Researcher: The target is a universal stress protein from Caenimonas: MHFDRILVAFDGSPAAELGLREAVRLAQQHRGRLRLIHVMDELAWTNGFETAAAWLDDVQPRMRRAGEALLARGCAAAAAHGVAADSKLVAPTLDRVCEEVAREALAWPADLIVAGCESRTGMDRLLLGNEAEQIARHAPVPVLLVKDTSRHAPLAAFEISHSAKGTAS

The starting binder is a nanobody, numbered sequentially along its chain: QVQLVESGGGLVQAGGSLRLSCAASGSISRALLAGWYRQAPGKQRELVAAITRSGITNYADSVKGRFTISRDNAKNTVYLQMNSLKPGDTAVYYCNLLFVGRGSADSYWGQGTQVTVSS

Computed backbone of the complex, before any changes:
């Protein structure tokens, strides 16, 4: 299996930063390259009062500049680890994020998609975690979902090895 | 192109309630904003309530606590529940949808429904 062209879904969240970190590690090991994709999120930018003109003249340019800066930071992080990276900024769209990611995976093409996955609040499964799940569900290529490492008290698992001690080890 | 048809307006006494409906001819699920505006005689059209695609709501100060906006994406319908109506709420109420995408922003309006609140 080759990871020559890795597409990284990137929104700057902590989970997405972890995803980028793992994608860099894979690209280093396999001498691959990255493309970071960011789909602009108009929901994060609306105040609920915009006219069409205010949206086009004020909000959209600010949102575009922020997305460009975000991708530039992500690409610079990859480059600092010797990994070639470019980026794709996707304007606000009527399609879902997962559909835009899938479209880019086919067009570039990608042989792997990497996405951060929030390990989160079970009651909000339609929100943050669902985006990564929908990416995996609609992907035309293999997907690596990277979970937030904050769950990392490897407590009982290592104490479980104590319980196995009575037999063989 | 999306067509919007408002209904549920009418004459009501002060303190009463009405529920406005806005039926869309196409999907509203991707609309960034759905909103209700009103225009009283001699006044400019003003925003009454808006709801985002994710369900976050905004209200004009004059209606907070009395009006509730909702959207039903399955029925392609936007609602405005109006309680504790006052004569000052008398206006033509308009439904609006805002779609953004591909470098554009498209706004659609209904023809309006009259709400008259008598004292």
């Amino acid at each position: 299996m080759h990871f020559d062209r890795i597409l990284v879904a990137f929104d700057g969240s902590p989970a997405a930063e972890l995803g980028l970190r793992e994608a860099v590690r894979l690209a280093q090991q396999h001498r691959g390259r990255l493309r970071l994709i960011h789909v602009m999120d108009e929901l994060a930018w609306t105040n609920g009062f915009e006219t069409a003109a205010a949206w086009l003249d004020d909000v959209q340019p600010r949102m575009r500049r922020a997305g460009e800066a975000l991708l530039a930071r992500g690409c610079a992080a990859a480059a600092a680890h010797g990994v070639a990276a470019d980026s794709k900024l996707v304007a606000p769209t009527l399609d879902r994020v997962c559909e835009e990611v899938a479209r880019e995976a086919l067009a570039w093409p990608a042989d792997l998609i990497v996405a951060g996955c929030e390990s989160r609040t079970g009651m909000d499964r339609l929100l943050l975690g669902n985006e990564a799940e929908q990416i995996a569900r609609h992907a035309p290529v293999p997907v690596l979902l990277v979970k937030d490492t904050s769950r990392h008290a490897p407590l009982a698992a290592f104490e479980i090895s104590h319980s196995a001690k009575g037999t063989a080890s | 192109q999306v067509q919007l048809v408002e209904s549920g307006g009418g004459l009501v006494q002060a303190g009463g309630s009405l529920r406005l409906s806005c039926a869309a001819s196409g999907s509203i699920s991707r609309a960034l904003l759905a909103g209700w505006y009103r225009q009283a005689p001699g006044k400019q059209r003003e925003l009454v309530a808006a709801i985002t695609r994710s369900g976050i709501t905004n209200y004009a100060d004059s209606v907070k606590g009395r009006f509730t906006i909702s959207r039903d994406n399955a029925k392609n319908t936007v609602y405005l529940q109006m309680n504790s109506l006052k004569p000052g709420d008398t206006a033509v109420y308009y439904c609006n949808l805002l779609f953004v995408g591909r470098g554009s922003a498209d706004s659609y309006w209904g023809q309006g429904t009259q709400v008259t609140v008598s004292s």

Where does it sit?

Modeller: On loops and helices spanning target Asp41 to Arg64, and on the loop from Ala91 to Leu94. Every structure and binding effect here is computed, not measured.

Researcher: The first round combines binder mutations Arg53Met, Leu98Thr, Val100His and Ala105Asn. Arg53, in CDR2, forms a salt bridge with target Glu42 and touches Leu43. The others, in CDR3, together cover target Glu42, Ala52, Trp55 and Leu56. What happens?

Modeller: Computed binding drops sharply, and no reliable pose emerges. Losing a charge pair while making nonpolar contacts polar could explain it, but no single mutation can be blamed. The starting design remains the parent, the best so far.

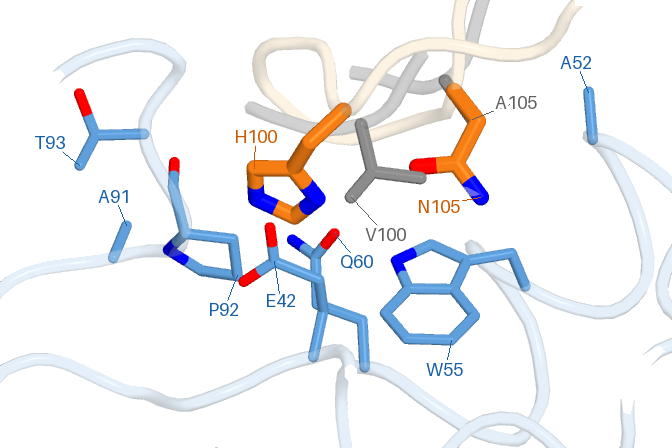
Ala105Asn and Val100His are laid onto the parent's pose near target Ala52, Trp55 and Pro92, with old side chains gray, new ones orange and target residues blue. These views use one predicted model apiece and draw its polar contacts as dashes; a bond that most other predictions lack is treated as absent in the text.

Researcher: What about Val100Trp alone? The valine rests against target Glu42 and Trp55.

Modeller: It is strongly disfavored by the calculation, which cannot place the binder with confidence. The bulky indole probably needs more room than this spot offers.

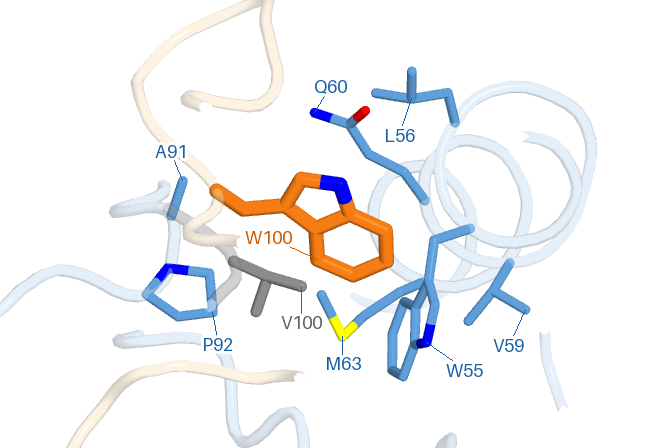
Val100Trp is shown among target Trp55, Val59, Met63 and Pro92.

Researcher: And Gly103Asp, in CDR3? The glycine only grazes target Leu56 and Gln60.

Modeller: Computed binding goes up, and this becomes the parent. Asp103 forms a salt bridge with target Arg64. Binder Arg102 also gains backbone hydrogen bonds to target Gln60 and Arg64, and packing against Ala91. The new charge pair plausibly anchors the loop.

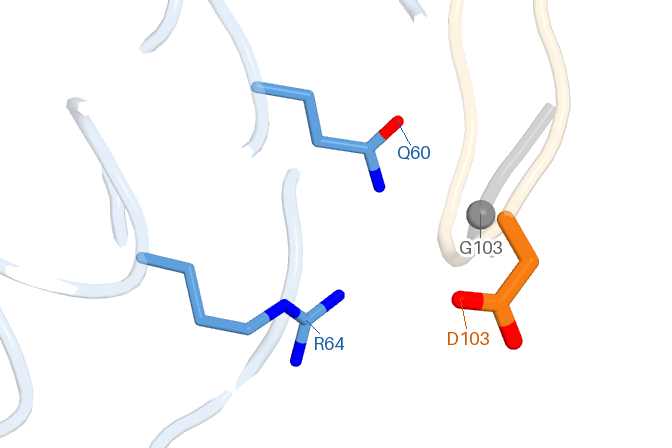
Gly103Asp is shown with target Gln60 and Arg64.

Researcher: Next come Leu33Gly, Ser54Arg, Gly101Leu and Ser107Asp. Leu33 in CDR1 touches target Gly48, and Ser54 in CDR2 touches Leu43. In CDR3, Gly101 skims target Gln60 and Pro92, and Ser107 skims Ala52.

Modeller: The set is predicted to strengthen binding and is carried forward. Leu101 lies against target Thr93 and Leu94, Arg54 pairs with target Asp41, and Asp107 hydrogen-bonds to the target backbone at Ala52. Gly33 makes no lasting contact, but binder Tyr37 and Ala50 now engage target Phe49. Binder Val100 loses its contact with Glu42, and Arg102 loses its recently gained hydrogen bonds. Burying Leu101 may help, though its contribution is not isolated.

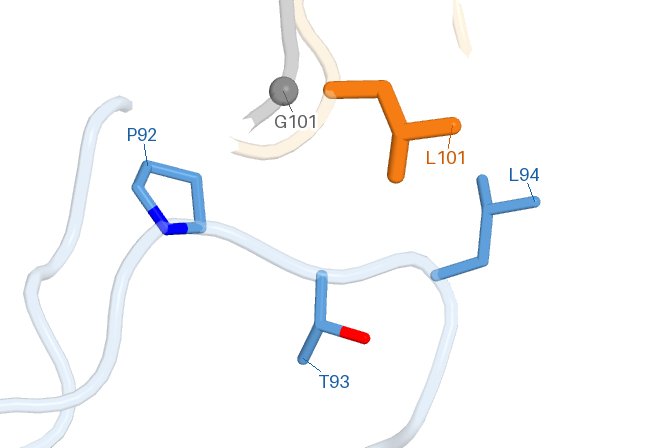
Gly101Leu is shown beside target Pro92, Thr93 and Leu94.

Researcher: What does Arg102Lys do? This CDR3 arginine touches target Ala91, and its backbone hydrogen-bonds to that of Pro92.

Modeller: Computed binding is about level, so the parent stays. Lysine gives up the Ala91 contact but keeps the backbone bond, which needs no particular side chain and may be what matters here.

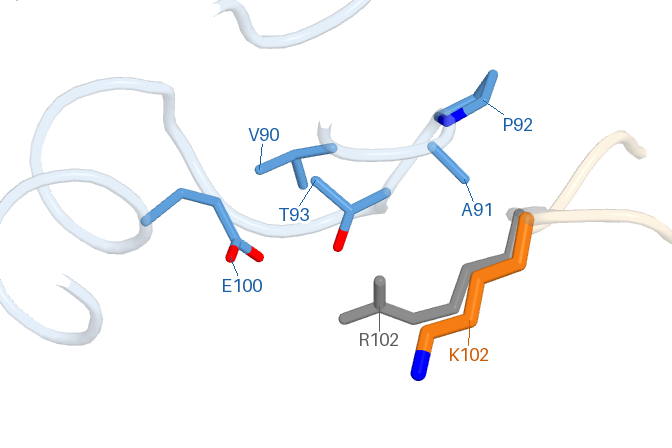
Arg102Lys is shown near target Ala91, Pro92 and Glu100.

Researcher: Now take Leu32Ile, Thr52Ser, Asn58Met and Leu98Gly. Leu32 in CDR1 nestles among target Glu42, Leu43, Thr46 and Trp55. In CDR2, Thr52 meets target Thr46, while Asn58 bonds to the Asn47 backbone and touches Phe49. Leu98 lies on target Glu50 and Ala52.

Modeller: This is expected to be a much weaker binder, and it has no dependable pose. Removing the Leu98 side chain could leave a cavity, although the accompanying mutations cloud the cause.

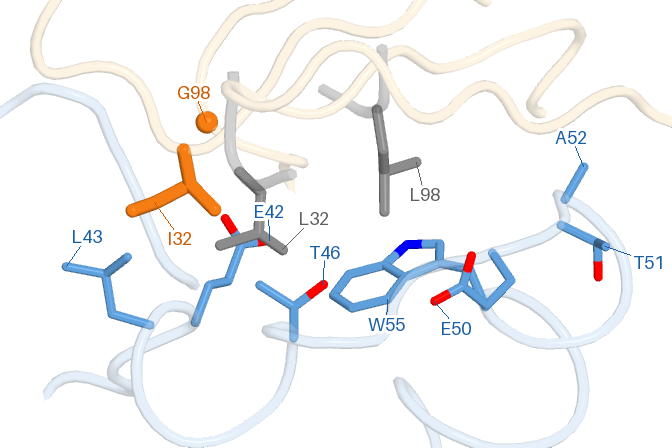
Leu32Ile and Leu98Gly are shown with target Leu43, Thr46, Glu50, Ala52 and Trp55.

Researcher: How about Ala50Arg, Thr52Ser, Arg53Phe and Asn58Ile, all in CDR2? Ala50 sits against target Gly48 and Phe49. The others hold target Thr46, Glu42 with Leu43, and Asn47 with Phe49, respectively.

Modeller: Computed binding falls steeply. The new residues all touch the target, at Leu43, Gly48 or Phe49, but position 53 loses its salt bridge and position 58 its hydrogen bond. Binder Tyr37 and Leu47 also let go of target Phe49, while binder Arg30 swaps Leu94 for Glu42. Nonpolar contact seems a poor substitute for those polar bonds, or Arg50 may crowd the loop.

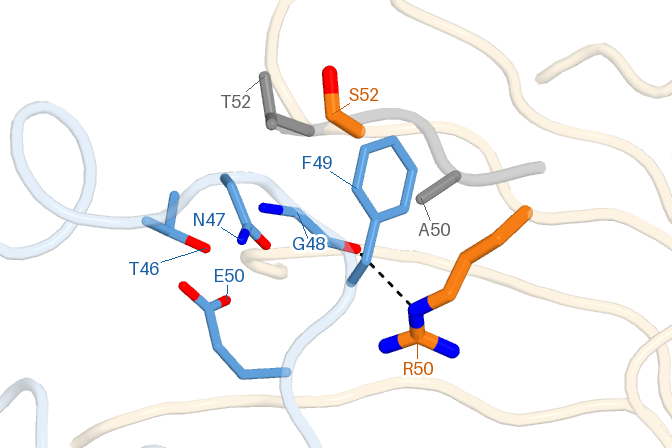
Ala50Arg and Thr52Ser are shown along the target loop from Thr46 to Glu50.

Researcher: And Arg30Met, Leu32Asn and Asn58Trp? Arg30 in CDR1 leans on target Leu94, Leu32 fills the patch by target Leu43 and Trp55, and Asn58 holds target Asn47 and Phe49.

Modeller: They are predicted to weaken binding greatly, leaving no trustworthy pose. A polar amide in a largely greasy patch, or a large ring replacing a hydrogen-bonding group, could be responsible.

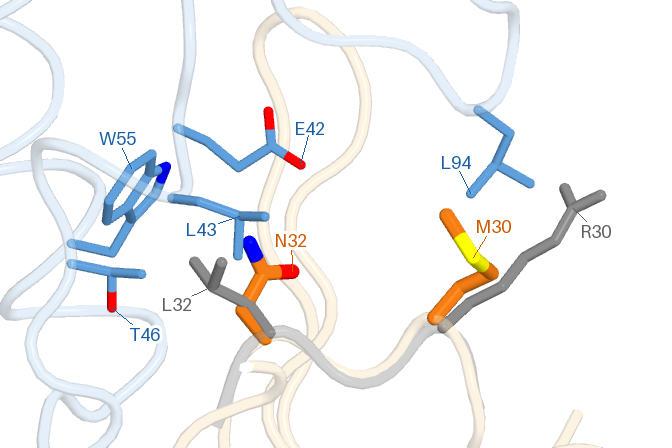
Leu32Asn and Arg30Met are shown with target Leu43, Trp55 and Leu94.

Researcher: What of Leu98His by itself, replacing the leucine on target Glu50 and Ala52?

Modeller: The calculation heavily disfavors it, and the binder's placement becomes uncertain. A flat, polar ring apparently cannot reproduce leucine's fit.

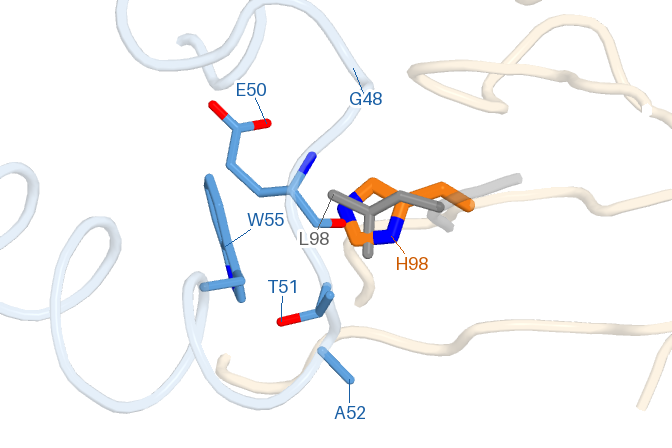
Leu98His is shown near target Glu50, Thr51, Ala52 and Trp55.

Researcher: And Leu98Val, at that same contact?

Modeller: Computed binding again goes far down. Valine touches target Thr51 instead of Glu50 and Ala52, and binder Ala105 slips off target Trp55. Being hydrophobic seems insufficient without leucine's reach and shape.

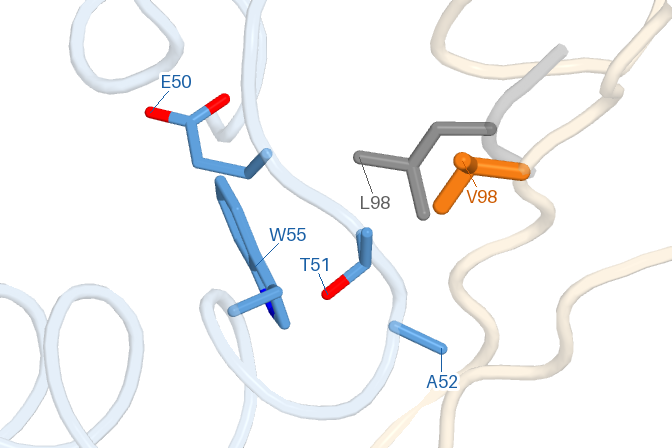
Leu98Val is shown with target Glu50, Thr51, Ala52 and Trp55.

Researcher: The next round joins Arg30Tyr, Gly33Asn and Arg102Lys. Arg30 touches target Leu94, Gly33 has no stable partner, and Arg102 meets target Ala91 and Pro92.

Modeller: This is expected to be a stronger binder and becomes the parent. Asn33 hydrogen-bonds to target Thr46 and Glu50 and rests on Gly48. Tyr30 and Lys102 keep their predecessors' contacts, while binder Thr52 eases off Thr46. The new hydrogen bonds are a plausible cause, since Arg102Lys alone changes little, but Tyr30 may contribute too.

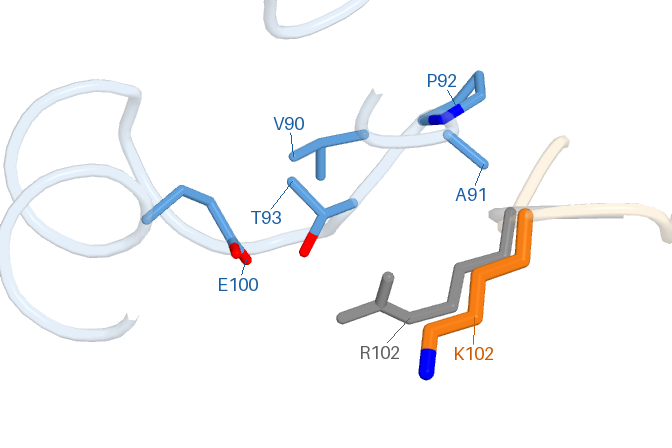
Arg102Lys is shown beside target Ala91, Pro92 and Thr93.

Researcher: What about Tyr30Phe, Arg53Asn and Asp107Ser? Tyr30 lies on target Leu94, Arg53 engages target Glu42 and Leu43, and Asp107 touches target Ala52 and bonds to its backbone.

Modeller: Together they are predicted to weaken binding substantially. Phe30 keeps Leu94 and Ser107 keeps the hydrogen bond, though not the packing. Asn53 loses the salt bridge and scarcely reaches Leu43, which makes it the likeliest cause, without proof.

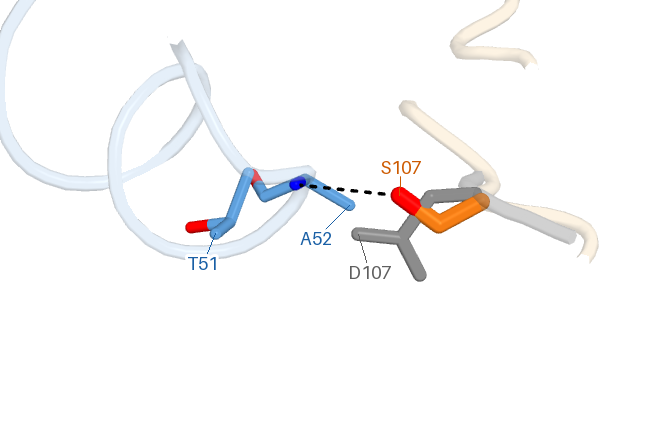
Asp107Ser is shown with target Thr51 and Ala52.

Researcher: Consider Ala50Gly, Thr52Ile, Asn58Asp and Leu98His. Ala50 and Asn58 cover target Asn47 to Phe49, Thr52 brushes target Leu43, Thr46 and Gly48, and Leu98 meets target Glu50 and Ala52.

Modeller: Computed binding plunges, with no convincing pose. Leu98His is damaging alone in the previous parent and may suffice here, so this says little about the other mutations.

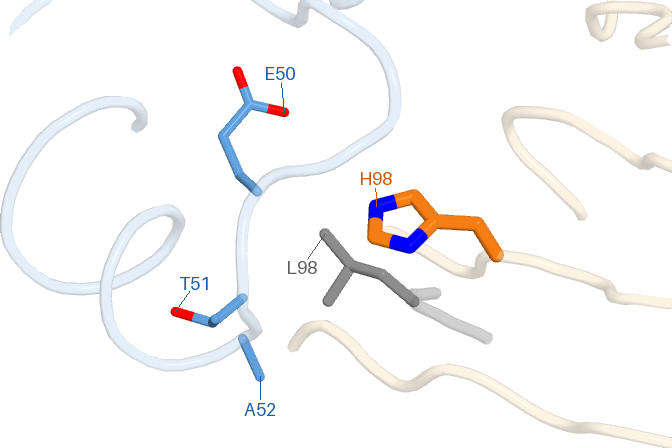
Leu98His is shown against target Glu50, Thr51 and Ala52.

Researcher: How does Leu32Ile fare alone? The leucine contacts target Glu42, Leu43, Thr46 and Trp55.

Modeller: Predicted binding is essentially unchanged, and the parent is kept. Isoleucine retains all but Thr46, so a similar hydrophobe seems acceptable. That suggests its companions account for the earlier drop involving this mutation.

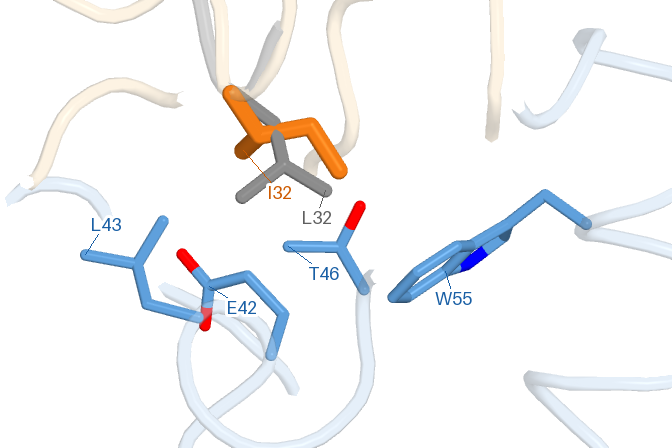
Leu32Ile is shown among target Glu42, Leu43, Thr46 and Trp55.

Researcher: And Ala105Leu? The alanine is tucked against target Ala52, Trp55 and Leu56.

Modeller: A far weaker binder is expected, with no settled pose. The space against this helix probably accommodates a methyl group and little more.

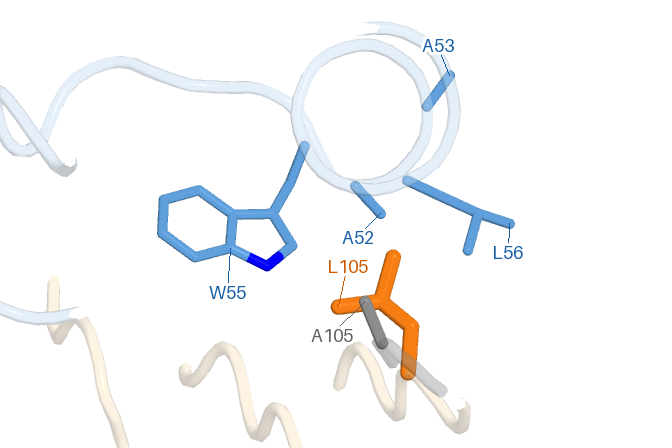
Ala105Leu is shown with target Ala52, Ala53, Trp55 and Leu56.

Researcher: What does Arg54Asp do? The arginine forms a salt bridge with target Asp41 and touches Leu43.

Modeller: The calculation has no clear preference, so Arg54 stays. Aspartate keeps the Leu43 contact and loses the bridge. Tolerance of a charge reversal suggests that this bridge adds little, though the contacts do not reveal why.

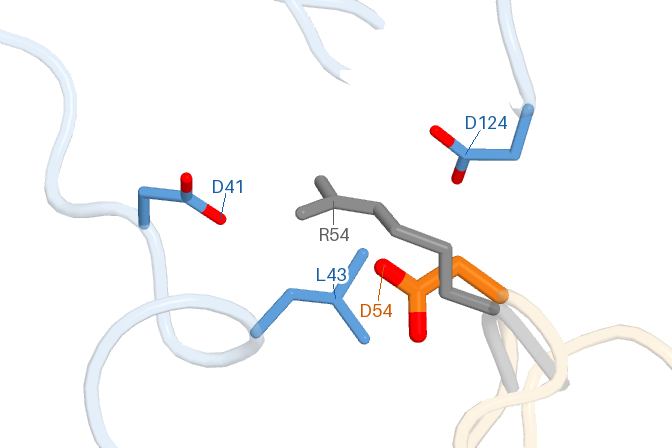
Arg54Asp is shown near target Asp41, Leu43 and Asp124.

Researcher: Which design is best overall?

Modeller: The one carrying Arg30Tyr, Leu33Asn, Ser54Arg, Gly101Leu, Arg102Lys, Gly103Asp and Ser107Asp relative to the start. It is expected to be a much stronger binder, and its interface is confidently modelled. Its sequence is: QVQLVESGGGLVQAGGSLRLSCAASGSISYALNAGWYRQAPGKQRELVAAITRRGITNYADSVKGRFTISRDNAKNTVYLQMNSLKPGDTAVYYCNLLFVLKDSADDYWGQGTQVTVSS

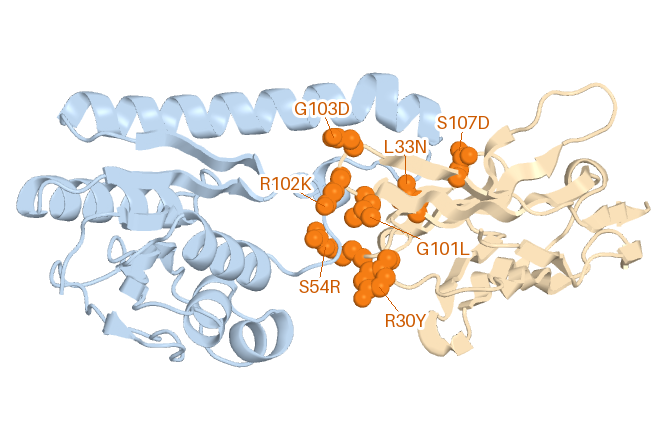
The whole final complex is shown with the target pale blue, the binder pale orange and side chains that differ from the start as orange spheres.

Researcher: So what does this target want from a binder?

Modeller: The predictions favor closely sized nonpolar side chains around target Ala52 and Trp55: leucine at binder position 98, valine at 100, alanine at 105, and leucine or isoleucine at 32. They also favor aspartate at 103, facing target Arg64.

With less certainty, because the mutations come in groups, they favor binder Arg53 opposite Glu42, hydrogen-bonding Asn33 and Asn58 along the target's Thr46 to Glu50 loop, and binder Leu101 against Thr93 and Leu94. Binder positions 54 and 102 look more forgiving. The predictions argue against enlarging Val100 or Ala105, against shortening Leu98 or making it polar, and probably against removing the charge of Arg53.